# Reshaping a nanobody's interface with TonB

The nanobody covered a patch of bacterial TonB, an energy transducer, made of short helical stretches, the loop between them and a proline-containing loop near the end of the chain. The surface mixed exposed hydrophobic side chains with arginines and accessible backbone groups.

Target sequence: MSQKPQRKKQFVRTPAYPGGSKALRDFIQRNVRYPTEALVKRIEGDVHVAFEVDEEGYVHRPRVLRGIGYGCDEEAVRVVSLLRYRPVRNRGVKVTAHMDLVIHFRLPSAQPLEIVYHYRPASDS

Starting nanobody: QVQLQESGGGLVQAGGSLRLSCAASGSISGRQIMGWYRQAPGKQRELLASITNSGNTAYADSVKDRFTISRDNAKNTVYLQINSLKPEDTAVYYCNSFSVRPDRPTDEYWGQGTQVTVSS

The predicted pose of the binder on its target:
């Protein structure tokens, strides 16, 4: 008699975000509001947020593991609280997944303007 | 696209004052966060002061007692009053702006700079 086949996956499932990683990044980018204090002080950085996702896809207990202050930590928590993951199809089983995300606060970067004559075709306007 | 033009620099005696101006023109839409930087020879560019459309300000600790940023929204112009000037304030002063749309920063713009030279 051969080895028993593996009949099922682990009971713990990683929550899936609708549309995958790209959709998650896009949602975060659309919804982050740069705090005024961070803007005027030109603060950039990364906020690390831990949270839990239940079997219905809701986010619980978002909290900052590493922050940068200036209102960015509170904003990162707010955005993570807006996330909704796919519900787990494991009927009646209570599942809590532990997750983390990094929320990026970046100001626009100006490229050096002058090597203009090399890449300004007149016909593109 | 926004163009920034600084003016008001020049040669001044130590202890004197100047008022720098930065006029913004072009396709100005949404909110602008405007600020002043300086760069002395051999030094890194440093942020001095910053102001929002609504008048929120921030200053570098090194200049907060001597420099004042203000704005005239009707003229799309930001001013930097620089008082009690010292020879170590000698630098090129740059105006900077970035747009906020809707609630996140987007495009960044720089002026050409204006020279401030403080003689002892």
């Amino acid at each position: 008699m051969s080895q028993k086949p593996q009949r099922k996956k682990q009971f713990v499932r990683t929550p899936a975000y609708p549309g995958g990683s790209k959709a998650l990044r896009d949602f975060i980018q659309r919804n982050v509001r740069y705090p005024t204090e961070a803007l005027v002080k030109r603060i950039e950085g990364d906020v690390h947020v831990a949270f839990e996702v239940d079997e219905e896809g809701y986010v619980h207990r978002p909290r900052v593991l590493r922050g940068i202050g200036y209102g960015c930590d509170e904003e990162a928590v707010r955005v993570v609280s807006l996330l909704r993951y796919r519900p787990v199809r494991n009927r009646g089983v209570k599942v809590t997944a532990h997750m983390d995300l990094v929320i990026h606060f970046r100001l626009p970067s100006a490229q050096p303007l002058e090597i203009v004559y090399h890449y300004r075709p007149a016909s593109d306007s | 696209q926004v163009q920034l033009q600084e003016s008001g620099g020049g040669l001044v005696q130590a202890g004197g004052s100047l008022r720098l101006s930065c006029a913004a023109s072009g396709s100005i839409s949404g909110r602008q966060i405007m600020g002043w930087y300086r760069q002395a020879p051999g030094k890194q560019r440093e942020l001095l002061a910053s102001i929002t459309n609504s008048g929120n300000t921030a200053y570098a600790d090194s200049v907060k007692d001597r420099f004042t940023i203000s704005r005239d929204n009707a003229k799309n112009t930001v001013y930097l009053q620089i008082n009690s000037l010292k020879p170590e304030d000698t630098a090129v002063y740059y105006c900077n702006s970035f747009s906020v749309r809707p609630d996140r920063p987007t495009d960044e713009y720089w002026g050409q700079g204006t020279q401030v030279t403080v003689s002892s």

Nothing was measured at the bench: all structures and effects on binding were computed. Residues are numbered sequentially along each chain, without an antibody numbering scheme. Each variant was compared with the baseline, the best design up to that point.

## CDR1 and CDR3 across the patch

The first variant paired Gly35→Asp in CDR1 with Asp103→Val in CDR3 and underperformed in silico. Gly35 had grazed target Arg42, while Asp103 had rested against target Arg33 and shared a backbone hydrogen bond with target Tyr34. The variant could not be placed reliably, so any attraction between the new aspartate and Arg42 remained unseen. The starting design stayed the baseline.

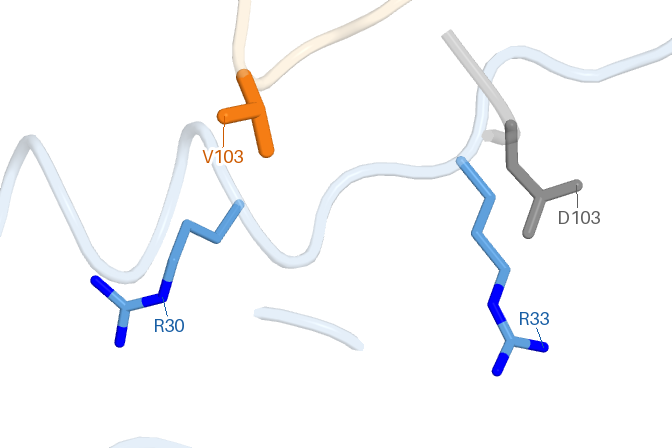
Asp103→Val near target Arg30 and Arg33, with the old side chain gray, the new one orange and target residues blue. Each close-up shows one of several predicted models, with close polar atoms joined by dashes; only those that persist from model to model count as bonds in the text.

With Ile33→Tyr in CDR1 and Thr106→Val in CDR3, the modelled interaction got weaker. Ile33 had leaned on target Val40, and Thr106 had only brushed target Pro108. No dependable binding geometry emerged. Tyrosine may have been too bulky beside the helix, though either swap could have been responsible, and neither was kept.

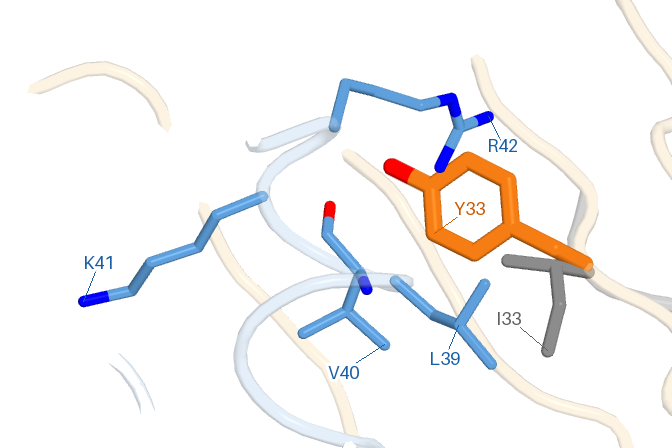
Ile33→Tyr beside target Leu39, Val40, Lys41 and Arg42.

Thr106→Gly and Glu108→Asn, both in CDR3, were predicted to stabilize the complex and formed the new baseline. Glu108 had touched target Pro108 and Ala110, hydrogen-bonding to the latter's backbone. The shorter, neutral asparagine bonded to the Pro108 backbone instead and also met target Ser109, while Gly106 remained marginal. The nanobody shifted, and its Pro105 left target Tyr34, Leu107 and Pro108. Asparagine may have fitted this loop more closely, but the swaps were not tested separately.

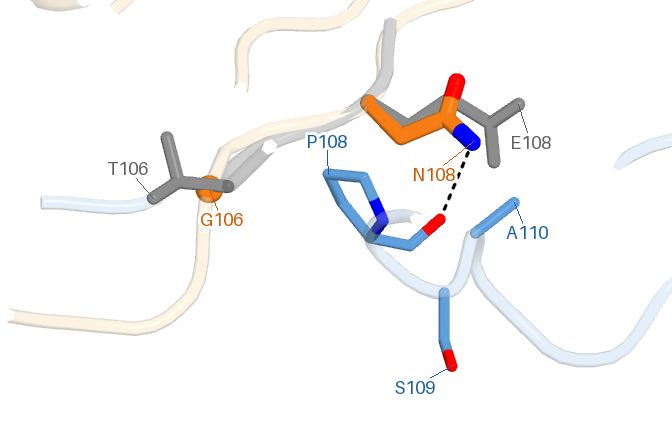
Glu108→Asn and Thr106→Gly with target Pro108, Ser109 and Ala110.

## CDR2 and the helical face

The modelled interface deteriorated with Asn56→Leu in CDR2 and Pro105→Val in CDR3. Leu56 preserved asparagine's contact with target Thr36 and added Val40. Val105 reached target Pro108, where the proline had no consistent partner, and binder Asn108 gained a bond to the target Ser109 backbone. These gains did not explain the result; losing proline's restraint on the loop might have. The pair was discarded.

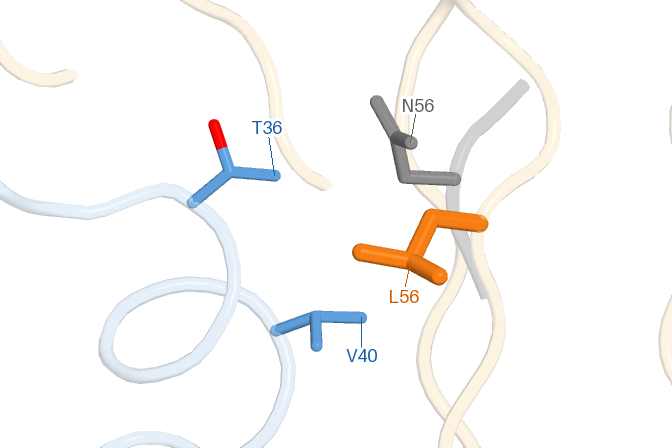
Asn56→Leu next to target Thr36 and Val40.

Gly35→Asn in CDR1, combined with Thr57→Ile in CDR2, was predicted to destabilize the complex greatly. The original residues had only skimmed target Arg42 and Val40, respectively, yet the variant found no trustworthy placement and was dropped. Position 35 may have lacked room for a side chain, although the isoleucine could also have contributed.

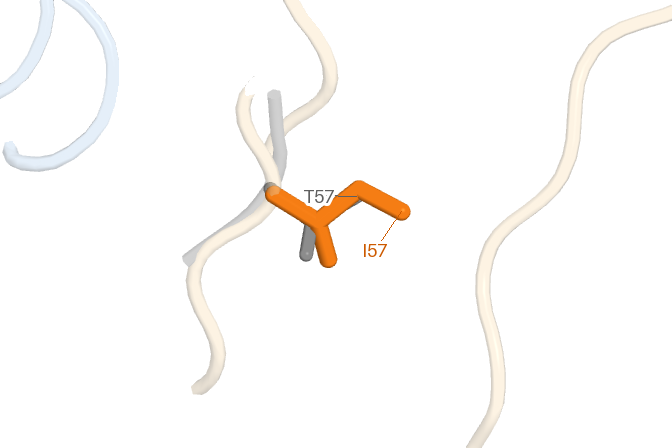
Thr57→Ile, with no target residue close enough to be drawn.

## Around target Leu39, Val40 and Arg42

Ser50→Met in CDR2, with Phe98→Leu and Gly106→Phe in CDR3, underperformed badly in silico. Ser50 had sat against target Val40, hydrogen-bonding to its backbone and to Arg42, a role methionine's side chain is poorly suited to. Phe98 had nestled among target Leu39, Arg42, Leu107 and Pro108, with Gly106 just reaching Pro108. The resulting arrangement was too uncertain to apportion blame, and the baseline stood.

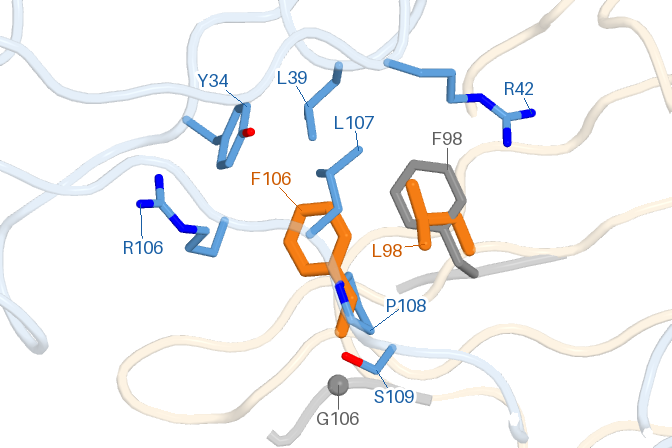
Phe98→Leu and Gly106→Phe near target residues including Leu39, Arg42, Leu107 and Pro108.

Ile33→Val alone, in CDR1, made the modelled interaction stronger and was carried forward. By then Ile33 lay against target Leu39, and valine retained that contact. Elsewhere, binder Arg31 reached Leu39 and binder Thr52 reached target Val40. Removing one carbon probably let neighboring residues settle against the helix while preserving a hydrophobic contact.

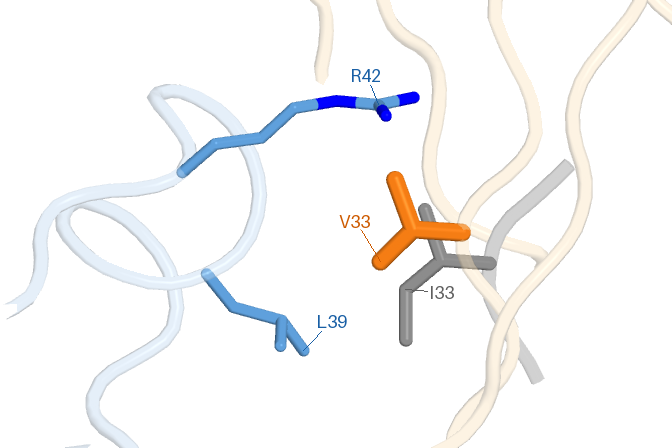
Ile33→Val beside target Leu39 and Arg42.

Another single swap, Ser50→Pro in CDR2, made the modelled interface deteriorate sharply. Proline had no hydroxyl to maintain the bonds to the target Val40 backbone and Arg42, and its ring may also have distorted the binder's strand. No convincing complex was found, so serine stayed.

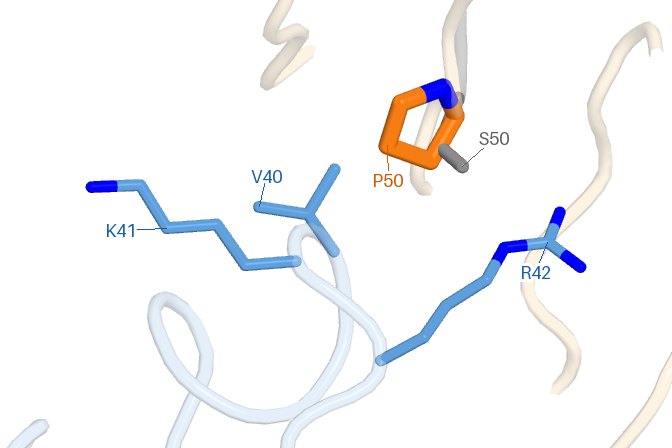
Ser50→Pro facing target Val40, Lys41 and Arg42.

The CDR3 pair Phe98→Leu and Gly106→Pro outperformed the baseline in silico and replaced it. Leu98 held on to target Leu39, Arg42 and Pro108 but let go of Leu107, while Pro106 turned a glancing touch on Pro108 into real packing. In CDR1, Gln32 gained target Leu39 and Val33 gained Arg42, whereas Arg31 lost Leu39 and its hydrogen bonds to target Thr36 and the Tyr34 backbone. A smaller hydrophobic residue and a stiffer loop may together have seated the binder better. Leu98 was evidently tolerable, which pointed to its companions in the earlier triple swap.

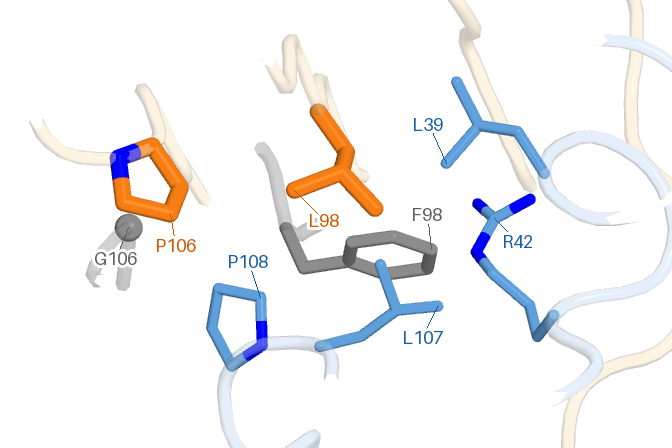
Phe98→Leu and Gly106→Pro against target Leu39, Arg42, Leu107 and Pro108.

Combining Val33→Pro in CDR1 with Leu98→Thr in CDR3 left the modelled interaction much weaker. Both original residues had pressed against target Leu39 and Arg42, with Val33 also meeting Val40 and Leu98 meeting Pro108. The variant had no reliable orientation and was set aside. Threonine offered less nonpolar surface, and proline may have bent CDR1 unfavorably.

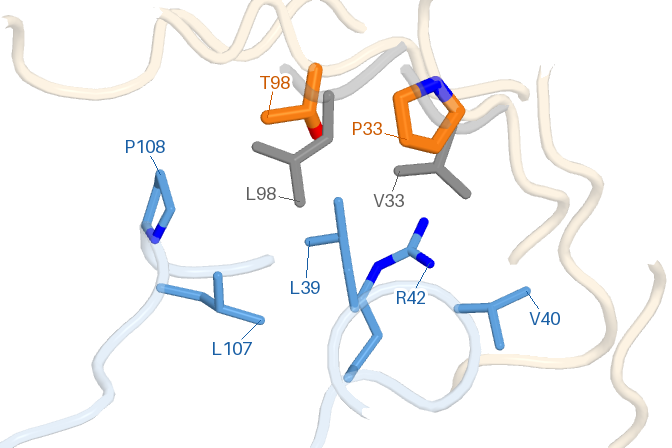
Leu98→Thr and Val33→Pro around target Leu39, Val40, Arg42, Leu107 and Pro108.

Gly35→Tyr in CDR1 and Val100→Gln in CDR3 were predicted to destabilize the complex severely. Gly35 had lain at the edge of target Arg42, and Val100 had offered a nonpolar face to target Tyr34. The binding geometry became uncertain, and the baseline held. Acidic, amide and aromatic replacements of Gly35 had now all accompanied losses, suggesting crowding, though each came with another swap.

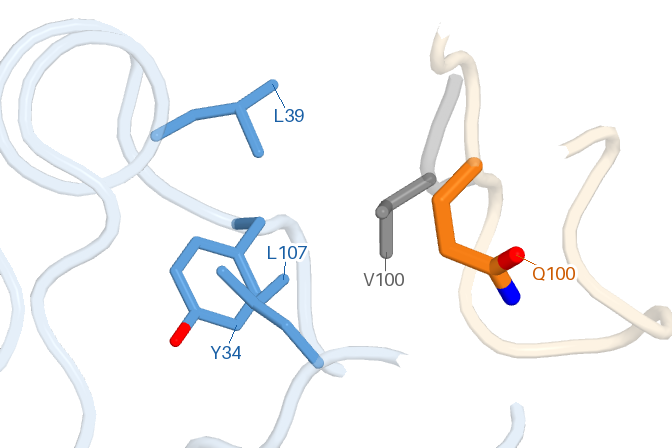
Val100→Gln near target Tyr34, Leu39 and Leu107.

## The CDR3 loop and its CDR2 neighbors

The modelled interface improved with Asn56→Leu in CDR2 plus Asp103→Gly and Arg104→Thr in CDR3, and all three were kept. Leu56 settled on target Val40, which asparagine had by then only grazed. Asp103 had touched target Arg30; Gly103 instead made a backbone-to-backbone hydrogen bond with target Gln29. Neither residue at 104 had a lasting target contact. Hydrophobic packing and glycine's backbone freedom were both plausible contributors.

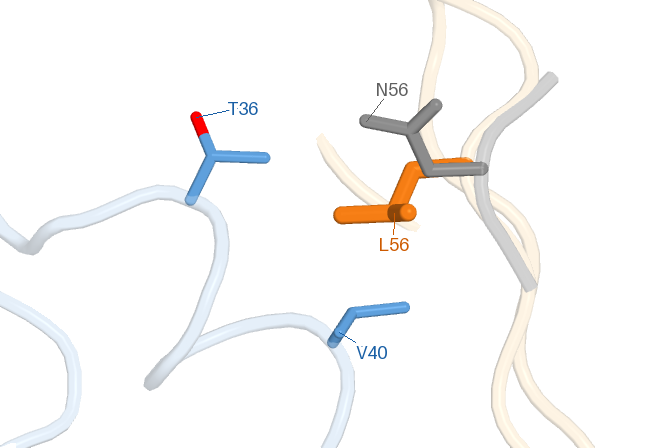
Asn56→Leu alongside target Thr36 and Val40.

Leu98→Tyr and Pro102→Asn, both in CDR3, greatly underperformed in silico and were not retained. Leu98 had contacted target Leu39, Arg42, Leu107 and Pro108. Tyrosine added a hydrogen bond to the Leu39 backbone but lost Arg42, as did binder Val33 and framework Tyr37. Asn102 traded proline's contacts with target Asn31, Val32 and Arg33 for packing and a backbone bond at Arg30. The new hydrogen bonds apparently could not offset those losses.

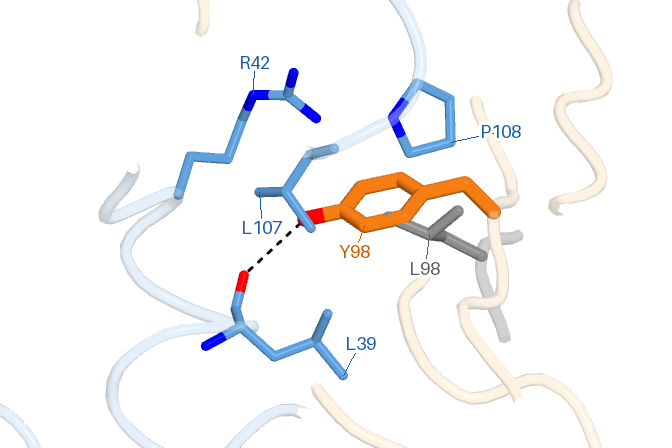
Leu98→Tyr among target Leu39, Arg42, Leu107 and Pro108.

On its own, Pro105→Val in CDR3 made the modelled interaction far weaker, so proline remained. Neither side chain consistently touched the target, yet binder Gln32 lost target Leu39, Val33 lost Arg42 and framework Arg45 lost Pro112. Binder Arg31 recovered its hydrogen bonds and Val100 reached Leu39, without rescuing the result. Proline probably acted indirectly by shaping CDR3, which would also fit the earlier loss when this swap accompanied Leu56.

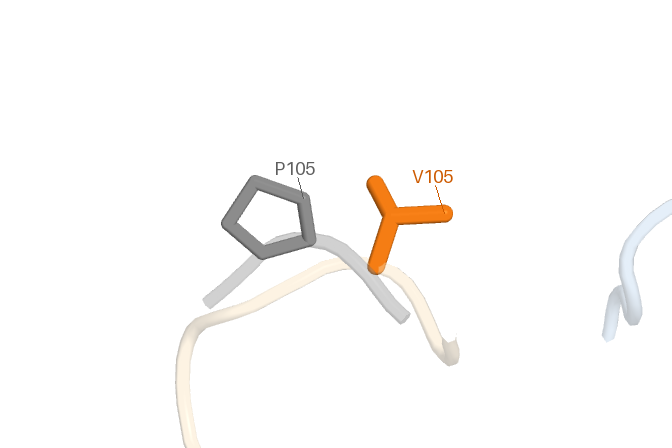
Pro105→Val, with no target residue near enough to be shown.

Ser50→Arg in CDR2 with Asn96→Phe in CDR3 was predicted to destabilize the complex markedly. Both original residues had hydrogen-bonded to target Arg42, and Ser50 also to the Val40 backbone. The swaps put a like charge and a bulky ring in place of those small polar partners, a likely reason no credible complex emerged. The baseline was unchanged.

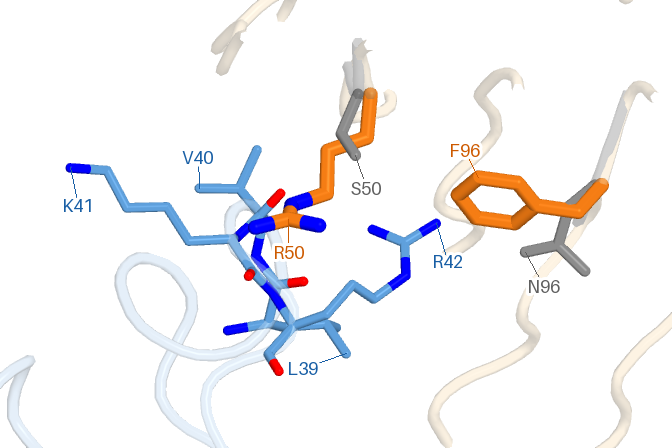
Ser50→Arg and Asn96→Phe near target Leu39, Val40, Lys41 and Arg42.

## What this TonB surface wants

The best design carried Ile33→Val, Asn56→Leu, Phe98→Leu, Asp103→Gly, Arg104→Thr, Thr106→Pro and Glu108→Asn. It far outperformed the starting nanobody in silico, with a confidently modelled interface.

Final nanobody: QVQLQESGGGLVQAGGSLRLSCAASGSISGRQVMGWYRQAPGKQRELLASITNSGLTAYADSVKDRFTISRDNAKNTVYLQINSLKPEDTAVYYCNSLSVRPGTPPDNYWGQGTQVTVSS

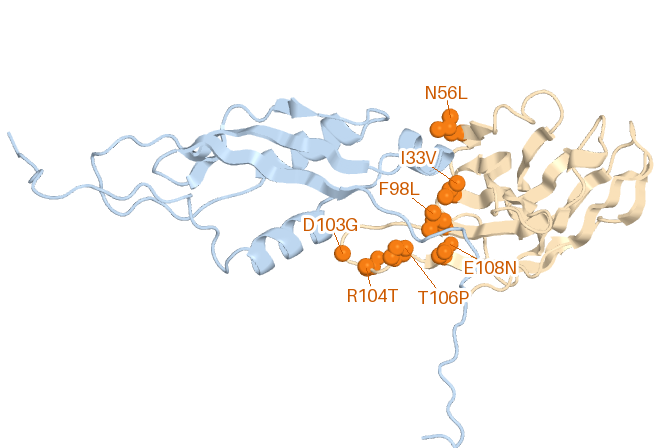
The final complex, with TonB pale blue, the nanobody pale orange and side chains that differ from the start as orange spheres.

The predictions favored neutral hydrogen-bonding partners for target Arg42, supplied by binder Tyr37, Ser50 and Asn96, with Leu47 lying against it. Around target Leu39, Val40 and Tyr34, they favored modest aliphatic side chains: binder Val33, Leu56, Leu98 and Val100. In CDR3, they favored Gly103 for backbone pairing, prolines at 102, 105 and 106 for packing or loop shape, and Asn108 beside target Pro108. Framework Gln44, Arg45 and Trp110 extended the contact along target Ala110 to Pro112.

The predictions disfavored replacing binder Ser50 or Pro105, the two changes shown to be costly on their own. With less certainty, because swaps came together, they argued against any side chain at binder position 35, tyrosine or proline at 33, and threonine or tyrosine at 98. Extra hydrogen bonds were not favored when they came at the expense of the contacts surrounding target Arg42.